Scientist: The target is acyl carrier protein phosphodiesterase from Cytophagales: MNLLAHAWLSDRNDAWLIGNFIGDFIKGDPAHPRHGLLPAEVNGVRIHRAIDSFTDTHPDVAAVRELLHPRCHKYAGVAVDVFFDHFLATQFREVTGDDLTEFTTWFYHSLRTHADRLPTGAARMAHYLMEQDWVRSYQTTQGIDRALSGLARRTQYPSGLDTAVEDLIAHYDQINTHFHRFWPQLVAHIALTISIQP

The starting binder is a nanobody, numbered sequentially along its chain: QVQLQESGGGLVQAGGSLRLSCAASGTTISGKTVGWYRQAPGKERELVAGITPDYFTVYADSVKGRFTISRDNAKNTVYLQMNSLKPEDTAVYYCAVLNPVMRGVRLDWDYWGQGTQVTVSS

Predicted complex (target, then binder):
């Protein structure tokens, strides 16, 4: 899953959100003192890793990767993550019970308020995310195309990401069906992981 | 109507084993997450173990390595194998089925069993 799903799965907890947002910048044990993380930020990193691990091994995600493999090959997983945030954004009230605009307002406010907790790379990403309103742009295939084209410019080899929106359009209902099977399972997995912790 | 029936509780000496069963009727559990809770006298209900439709399992630290949750979808039943039982495991054990439509990352349990007593003597 991409930025929107990770943010929502942080349960409106600012420190969990920060830990989740910076998760890719934290290597090894997130509780290690070298990282300087607050205990709740450590939990956020653990949630980030649980989301990615569940997503990367899920059969519905694998099925969508197979649809995208002719175009994107090893980058198919990147495209699936962005596609699933599209379906989350367009159906946000239905699948979360929250309003997307109200949630995005909270999300961006949290990033601004806690900007001093962000490493340089994450702070740069947060700046562009908020300035360009990436999360709300996920509601349109044009916004998805812009997101994927941006990622394509950063890949070392031709990735197919710059044209991957064509697969989204061609297989729209099929990919949405996979999202609707996947999403409740992800939420249950994260909820169990959170609830079993002392 | 949906019913969950726990069985397999009883009195056992410390170090012993019990296998709890949670049999469902009025719904299928094959696509659903199931949890085992316990409640000791004077304590709050606590999650002991959980299992998802894709066989992901979680365990409370107090039972890791001693308890095993499993499911038999053909029998519409979830099990809790409890080994190396301790007096501290004495409680009423409940199974519960997760609401398939969750509005957050807080567990929202749709149905609960009536519970089965486990008593571990020293």
């Amino acid at each position: 899953m991409n930025l929107l799903a990770h943010a929502w799965l942080s349960d409106r907890n600012d420190a969990w959100l920060i830990g989740n947002f910076i998760g890719d910048f934290i290597k090894g044990d997130p509780a290690h003192p070298r990282h300087g993380l607050l205990p709740a930020e450590v939990n956020g990193v653990r949630i980030h890793r649980a989301i990615d691990s569940f997503t990367d091994t899920h059969p519905d995600v694998a099925a969508v990767r197979e649809l995208l493999h002719p175009r994107c090959h090893k980058y198919a997983g990147v495209a699936v993550d962005v596609f699933f945030d599209h379906f989350l954004a367009t159906q946000f009230r239905e699948v979360t019970g929250d309003d997307l605009t109200e949630f995005t307002t909270w999300f961006y406010h949290s990033l601004r308020t806690h900007a001093d907790r962000l490493p340089t790379g994450a702070a740069r990403m947060a700046h562009y995310l908020m300035e360009q309103d990436w999360v709300r742009s996920y509601q349109t295939t044009q916004g998805i195309d812009r997101a994927l084209s941006g990622l394509a410019r950063r890949t070392q080899y031709p990735s197919g990401l710059d044209t991957a929106v064509e697969d989204l359009i061609a297989h729209y209902d099929q990919i949405n069906t996979h999202f609707h099977r996947f999403w409740p399972q992800l939420v249950a997995h994260i909820a169990l992981t959170i609830s079993i912790q002392p | 109507q949906v019913q969950l029936q726990e069985s397999g509780g009883g009195l056992v000496q410390a170090g012993g084993s019990l296998r709890l069963s949670c049999a469902a009727s009025g719904t299928t559990i094959s696509g659903k997450t199931v949890g085992w809770y316990r409640q000791a006298p004077g304590k709050e209900r606590e999650l002991v173990a959980g299992i998802t439709p894709d066989y992901f399992t979680v365990y409370a630290d107090s039972v890791k390595g001693r308890f095993t949750i499993s499911r038999d979808n053909a029998k519409n039943t979830v099990y809790l194998q409890m080994n190396s039982l301790k007096p501290e495991d004495t409680a009423v054990y409940y199974c519960a089925v997760l609401n398939p439509v969750m509005r957050g990352v807080r567990l929202d349990w749709d149905y609960w069993g009536q519970g089965t007593q486990v008593t571990v003597s020293s």

Colleague: Every structure and effect on binding here is a computed prediction, not a measurement.

Scientist: How does binding shift, if at all, with Arg103→Asn/Arg106→Glu in the binder's CDR3?

Colleague: It is predicted to shift sharply downward, with no reliable pose. In the starting design, Arg103 rests on target Gly97 and Arg106 forms a salt bridge with target Asp11. Glutamate would face that aspartate with a like charge, a plausible cause, though both arginines go at once.

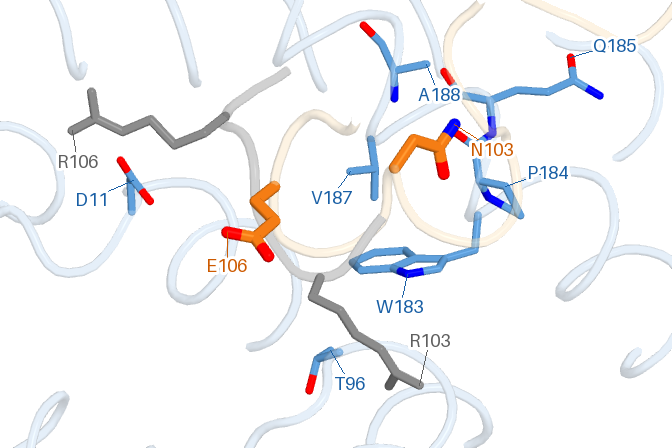
Arg103→Asn/Arg106→Glu overlaid on the starting pose near target Asp11 and Thr96, with old side chains gray, new ones orange and target residues blue. Throughout, dashed lines are the polar contacts of just the one model drawn; the text counts only contacts that most of the models share.

Scientist: Is the Val58→Trp/Arg103→His version a better binder than the incumbent, our best so far?

Colleague: No, it is predicted to be far poorer, and its placement is uncertain. Val58 in CDR2 sits against Leu192 and Ile196 on a target helix, where tryptophan may be too bulky. Histidine's effect near target Gly97 can't be separated from that.

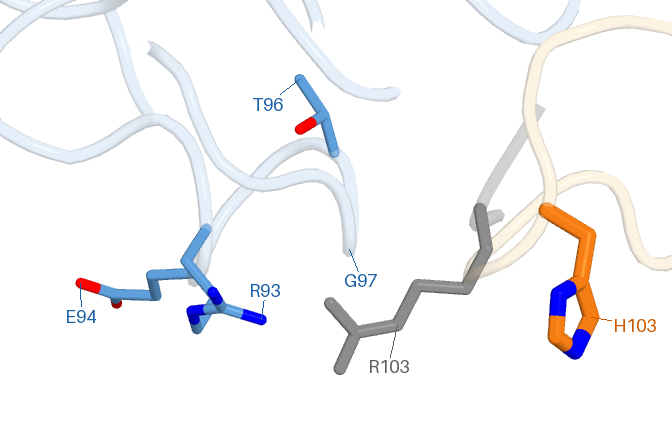
Arg103→His near target Glu94, Thr96 and Gly97.

Scientist: Stronger or weaker with Val34→Ala/Met102→Pro/Arg103→Tyr/Gly104→Thr?

Colleague: Much stronger in the prediction, so all four changes carry forward. Tyr103 lies on target Val95 and Thr96, trading arginine's Gly97 contact for surfaces that suit a flat ring. Met102 leaned on target Val187, whereas proline only brushes that area but may stiffen CDR3. Position 104 still grazes the target, and 34 in CDR1 has no lasting contact. Elsewhere, binder Thr52 gains target Ala188, Phe56 moves from target His189 to Phe54, and Val105 leaves target Leu9. No single change can take the credit.

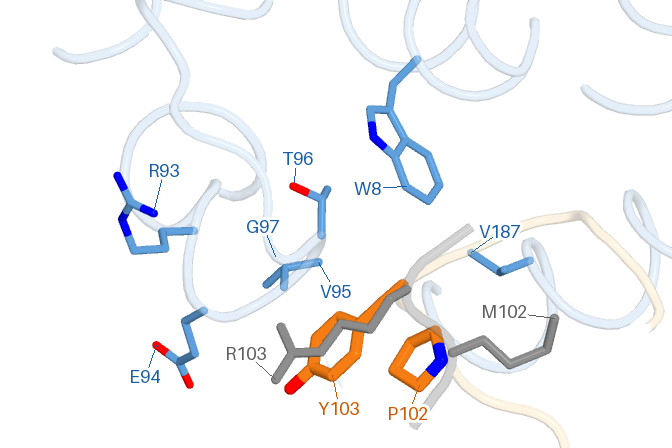
Arg103→Tyr and Met102→Pro near target Trp8, Val95, Thr96 and Val187.

Scientist: Following Val58→Ser/Arg106→Tyr, how does the binder compare with the new incumbent?

Colleague: It is expected to bind worse. Small, polar serine only skims target Leu192 and Ile196, which valine covered, and the binder's framework Ala60 loses Ile196 too. Tyr106 gives up the salt bridge to target Asp11 and finds no stable partner. Either loss could matter.

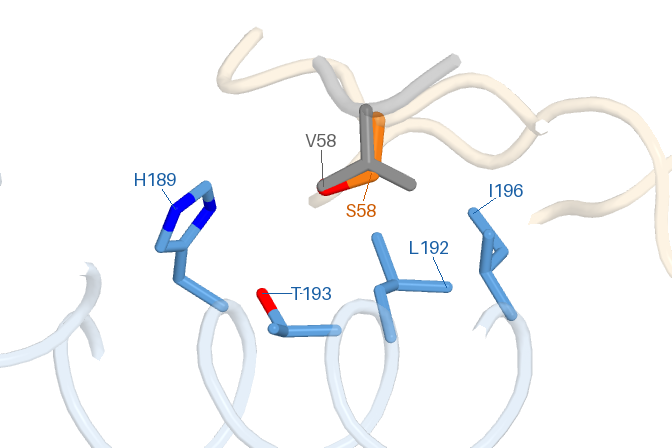
Val58→Ser beside target Leu192 and Ile196.

Scientist: If we make Thr33→Ser/Phe56→Leu/Tyr59→Asp/Tyr103→Ser, do we lose affinity?

Colleague: Yes, predicted affinity falls steeply. Ser33 in CDR1 loses threonine's contact with target Leu192, and Ser103 keeps target Thr96 but not Val95. Leu56 still meets target Phe54, and position 59 stays marginal. The smaller side chains probably cover too little nonpolar surface, despite new contacts from binder Thr52 and Trp109.

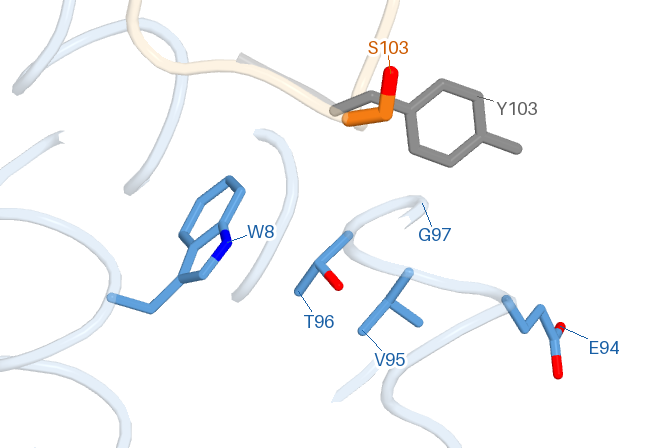
Tyr103→Ser near target Val95 and Thr96.

Scientist: Is Phe56→Ile/Tyr59→Arg/Pro100→Ser/Tyr103→Arg a gain in affinity?

Colleague: No, it reduces computed affinity. Arg103 hydrogen-bonds to the backbone of target Arg93 and Glu94 instead of covering Val95 and Thr96. Ile56 touches target Phe54 and His189, Arg59 stays peripheral, and Ser100 loses a faint contact. Binder residues 101 and 102 gain contacts while Leu107 loses target Ser195, so CDR3 may settle differently and less favorably.

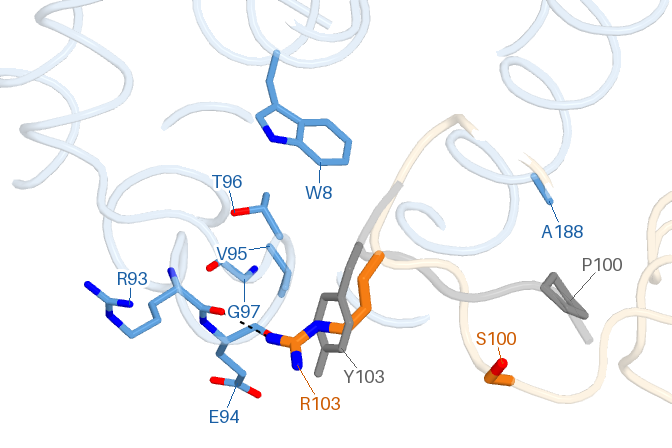
Tyr103→Arg and Pro100→Ser with target Arg93, Glu94 and Ala188.

Scientist: Which way does binding move with Phe56→Tyr/Tyr103→Arg?

Colleague: A long way down, by prediction. Arg103 reaches the target's Glu94 backbone and Thr96 but misses Val95. In this variant, Tyr56 leaves target Phe54 and only grazes His189 and Leu192. Two ring contacts disappear together, so the blame can't be divided.

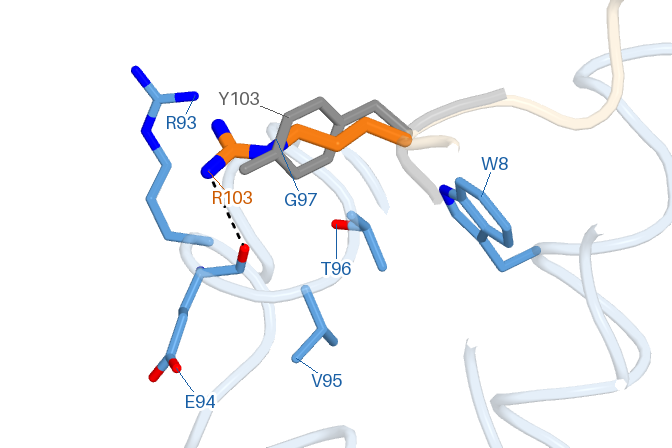
Tyr103→Arg near target Glu94, Val95 and Thr96.

Scientist: Does Ile51→Leu/Phe56→Leu/Tyr103→Gln/Leu107→Ala beat the incumbent?

Colleague: No, it is modelled as far poorer, with no dependable pose. Ile51 was marginal, but the other changes remove the rings facing target Phe54 and Val95 and shorten Leu107, which spans target Ala191, Leu192 and Ser195. That likely strips too much hydrophobic contact.

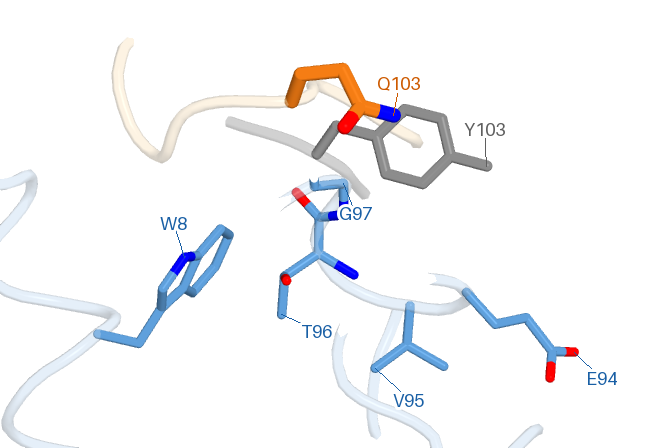
Tyr103→Gln near target Val95 and Thr96.

Scientist: And Thr52→Arg/Phe56→Tyr/Tyr59→His/Leu107→Pro, stronger or weaker?

Colleague: Much weaker, as computed. Arg52 leaves target Ala188 to lie on Phe54 and hydrogen-bond to His189. Tyr56 meets His189 instead of Phe54, perhaps displaced by the arginine, while His59 remains at the edge. Pro107 keeps only target Ala191, and binder Asp54 loses target Gln185. One new hydrogen bond apparently can't repay those losses.

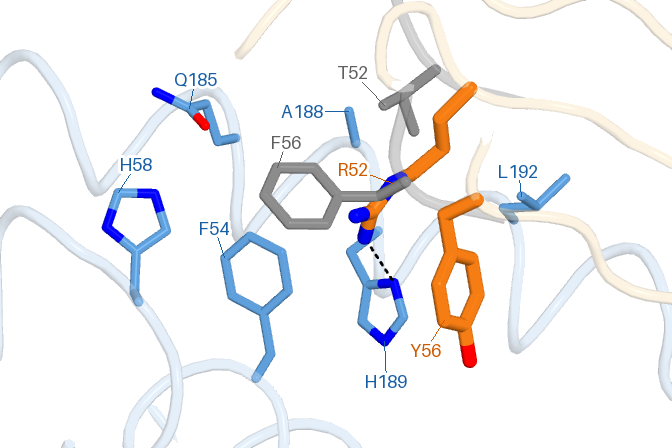
Thr52→Arg and Phe56→Tyr near target Phe54, Ala188 and His189.

Scientist: How does Gly50→Leu/Thr104→Arg/Val105→Arg/Trp109→Arg compare?

Colleague: Predicted binding is far worse, and no convincing pose emerges. Val105 nestles among target Asp11, Ile190, Ala191 and Ile194, a mostly nonpolar site that probably resists a long, charged side chain despite the aspartate. The other three positions only skimmed the target, though added bulk or charge there could also hurt.

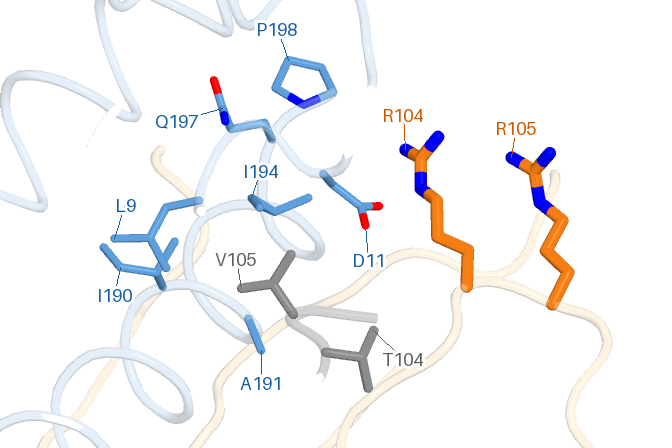
Val105→Arg and Thr104→Arg overlaid on the incumbent's pose near target Asp11, Ile190 and Ile194.

Scientist: Do we lose affinity with Gly50→Thr/Ile51→Phe/Asp54→Ser/Leu107→Met?

Colleague: Yes, a large loss is predicted, without a trustworthy pose. Positions 50 and 51 lie by target Leu192, and enlarging them could crowd it or distort CDR2. Asp54's contact with target Gln185 and Leu107's fit on the helix are also at stake, so the cause is unclear.

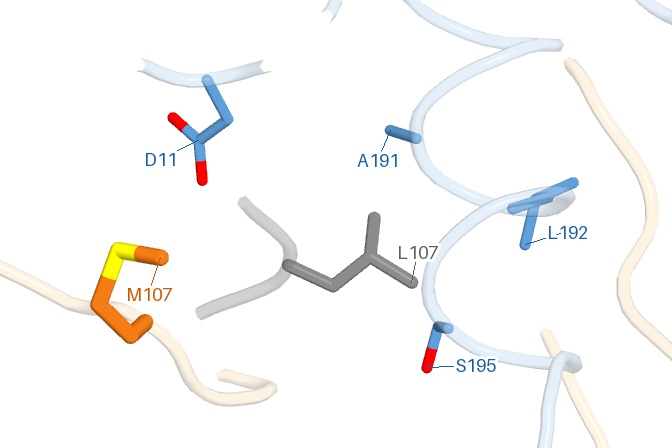
Leu107→Met overlaid on the incumbent's pose near target Ala191, Leu192 and Ser195.

Scientist: Does Gly50→Tyr/Thr52→Ser/Pro102→Ala/Leu107→Phe raise affinity?

Colleague: No, computed affinity drops heavily and the pose is unresolved. Rings at 50 and 107 may compete for room around target Leu192. Ser52 also sheds a methyl group by target Ala188, and Ala102 removes proline's restraint on the loop.

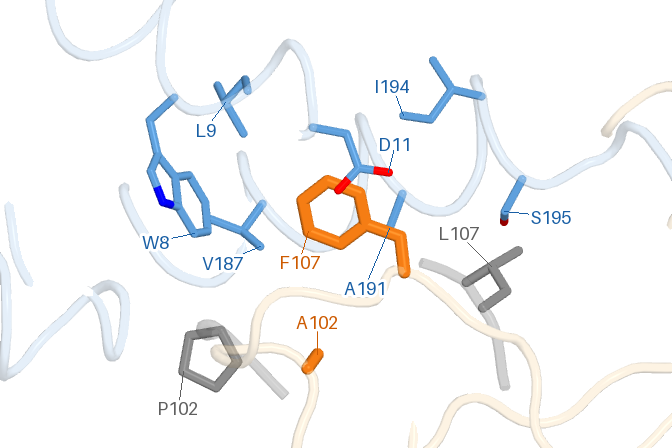
Leu107→Phe and Pro102→Ala near target Trp8, Val187, Ala191 and Ser195.

Scientist: What shift comes with Phe56→Met/Tyr103→Leu?

Colleague: A steep downward one is predicted. Met56 touches target His189 instead of Phe54, and Leu103 holds Thr96 without Val95. Binder Val105 and Trp109 pick up contacts, to no avail. Both replacements are hydrophobic, which suggests ring shape matters at one or both positions.

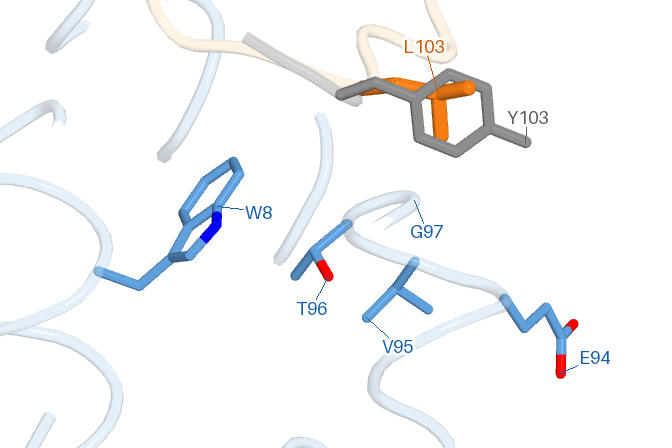
Tyr103→Leu near target Val95 and Thr96.

Scientist: Is Thr104→Tyr/Val105→Met the better binder?

Colleague: No, it is expected to be much poorer. Met105 reaches toward target Trp8 and Leu9, keeping Asp11 and Ile190 but abandoning Ala191 and Ile194. Tyr104 merely brushes target Val187, and binder Arg106 no longer nestles against Asp11. The larger pair may unseat the loop.

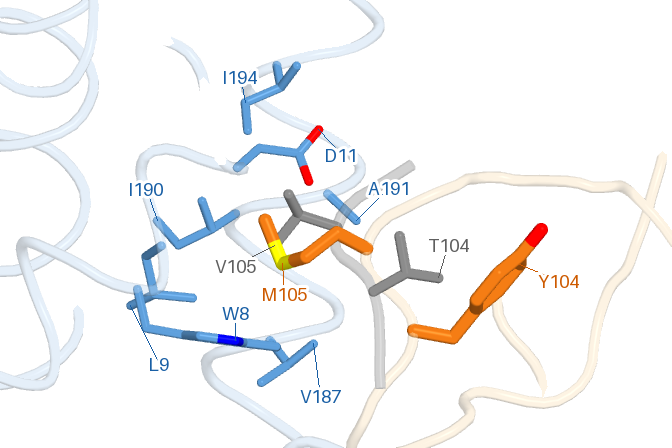
Val105→Met and Thr104→Tyr near target Trp8, Leu9, Asp11 and Ile194.

Scientist: Stronger or weaker for Thr104→Gln/Val105→Ile?

Colleague: Weaker, in the prediction. Ile105 touches the same four target residues as valine, and Gln104 only grazes target Val187 and Ala191. The contacts don't explain the decline.

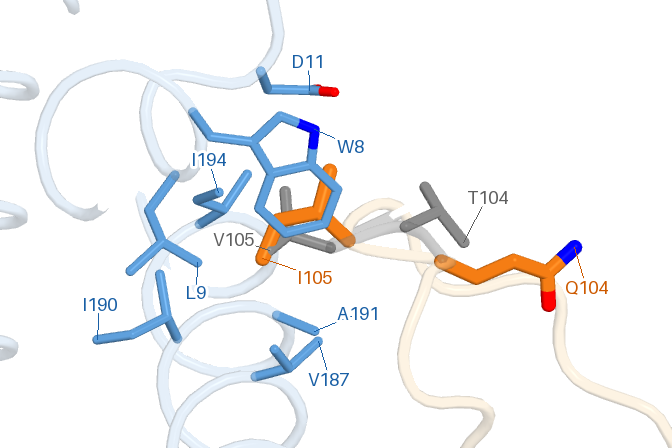
Val105→Ile and Thr104→Gln near target Val187, Ile190, Ala191 and Ile194.

Scientist: After Asp54→Glu/Phe56→Tyr, where does the binder stand?

Colleague: It is predicted to bind better, and becomes the incumbent. Binder Glu54 keeps aspartate's contact with target Gln185. Tyr56 stays on target Phe54 and adds His58, a plausible partner for a ring with a polar tip, while binder Trp109 settles onto target Leu192. Tyr56 missed Phe54 in the two earlier steps that included it, so its value seems to depend on the accompanying changes, possibly including Glu54.

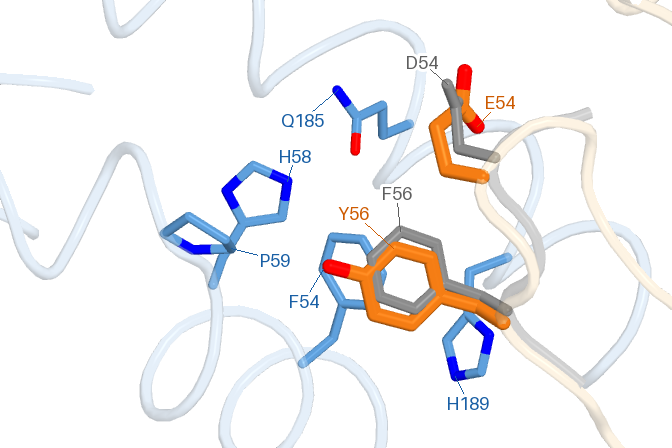
Phe56→Tyr and Asp54→Glu near target Phe54, His58 and Gln185.

Scientist: Does Lys32→Tyr/Asn99→Arg cost affinity?

Colleague: No, predicted affinity is about the same, so the incumbent stays. Neither position, in CDR1 and CDR3 respectively, holds a lasting target contact before or after. Binder Val105 loses target Ile190 and Trp109 loses Leu192, with little apparent consequence.

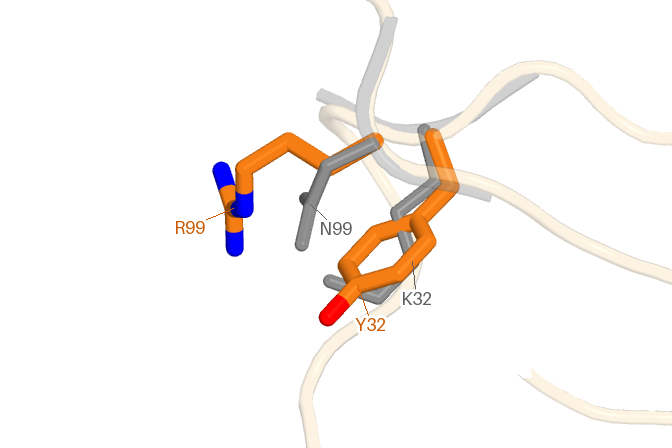
Lys32→Tyr and Asn99→Arg, with no target residue near enough to draw.

Scientist: Is Glu54→His/Tyr56→Leu/Tyr103→Asn/Leu107→Val a gain?

Colleague: No, it greatly reduces predicted affinity. His54 retains target Gln185, but Leu56 swaps target His58 for His189, Asn103 loses Val95, and Val107 keeps only Ala191. Shrinking three side chains probably costs more than binder Pro102's new contact with target Pro184 returns.

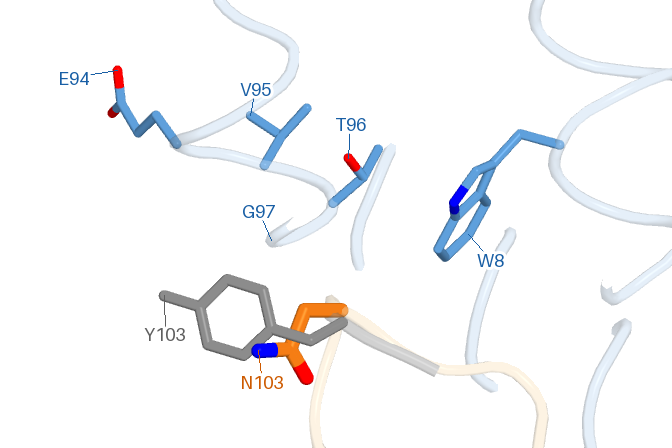
Tyr103→Asn near target Val95 and Thr96.

Scientist: Which design comes out best overall?

Colleague: The one carrying Val34→Ala/Asp54→Glu/Phe56→Tyr/Met102→Pro/Arg103→Tyr/Gly104→Thr, predicted to bind far better than the start, with a confidently modelled interface: QVQLQESGGGLVQAGGSLRLSCAASGTTISGKTAGWYRQAPGKERELVAGITPEYYTVYADSVKGRFTISRDNAKNTVYLQMNSLKPEDTAVYYCAVLNPVPYTVRLDWDYWGQGTQVTVSS

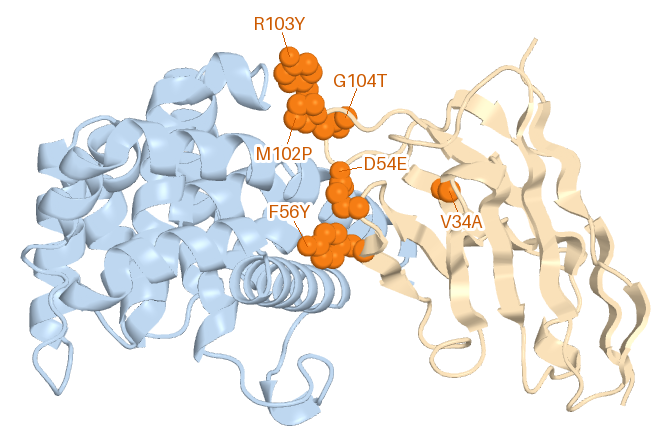
The final complex, with the target pale blue, the binder pale orange and side chains that differ from the start as orange spheres.

Scientist: So what does this target want from a binder?

Colleague: The predictions favor close, mostly nonpolar coverage of the target helix from Ala188 to Ile196. Binder Thr33, Val58, Leu107 and Trp109 surround target Leu192, framework Leu47 and Ala60 meet Ile196, and Thr52 covers Ala188 and His189. A compact valine at binder 105 fits against target Ile190, Ala191 and Ile194.

Around that core, they favor tyrosine at binder 103 on target Val95 and Thr96, and an aromatic ring at binder 56 on target Phe54, best as tyrosine alongside Glu54, which meets target Gln185. They also favor a positive charge at binder 106 for target Asp11.

They disfavor losing either ring, replacing Arg106 or Leu107, altering the size of Val58, and enlarging Gly50, Thr104 or Val105. Every step combines changes, so these preferences for individual positions remain inferences.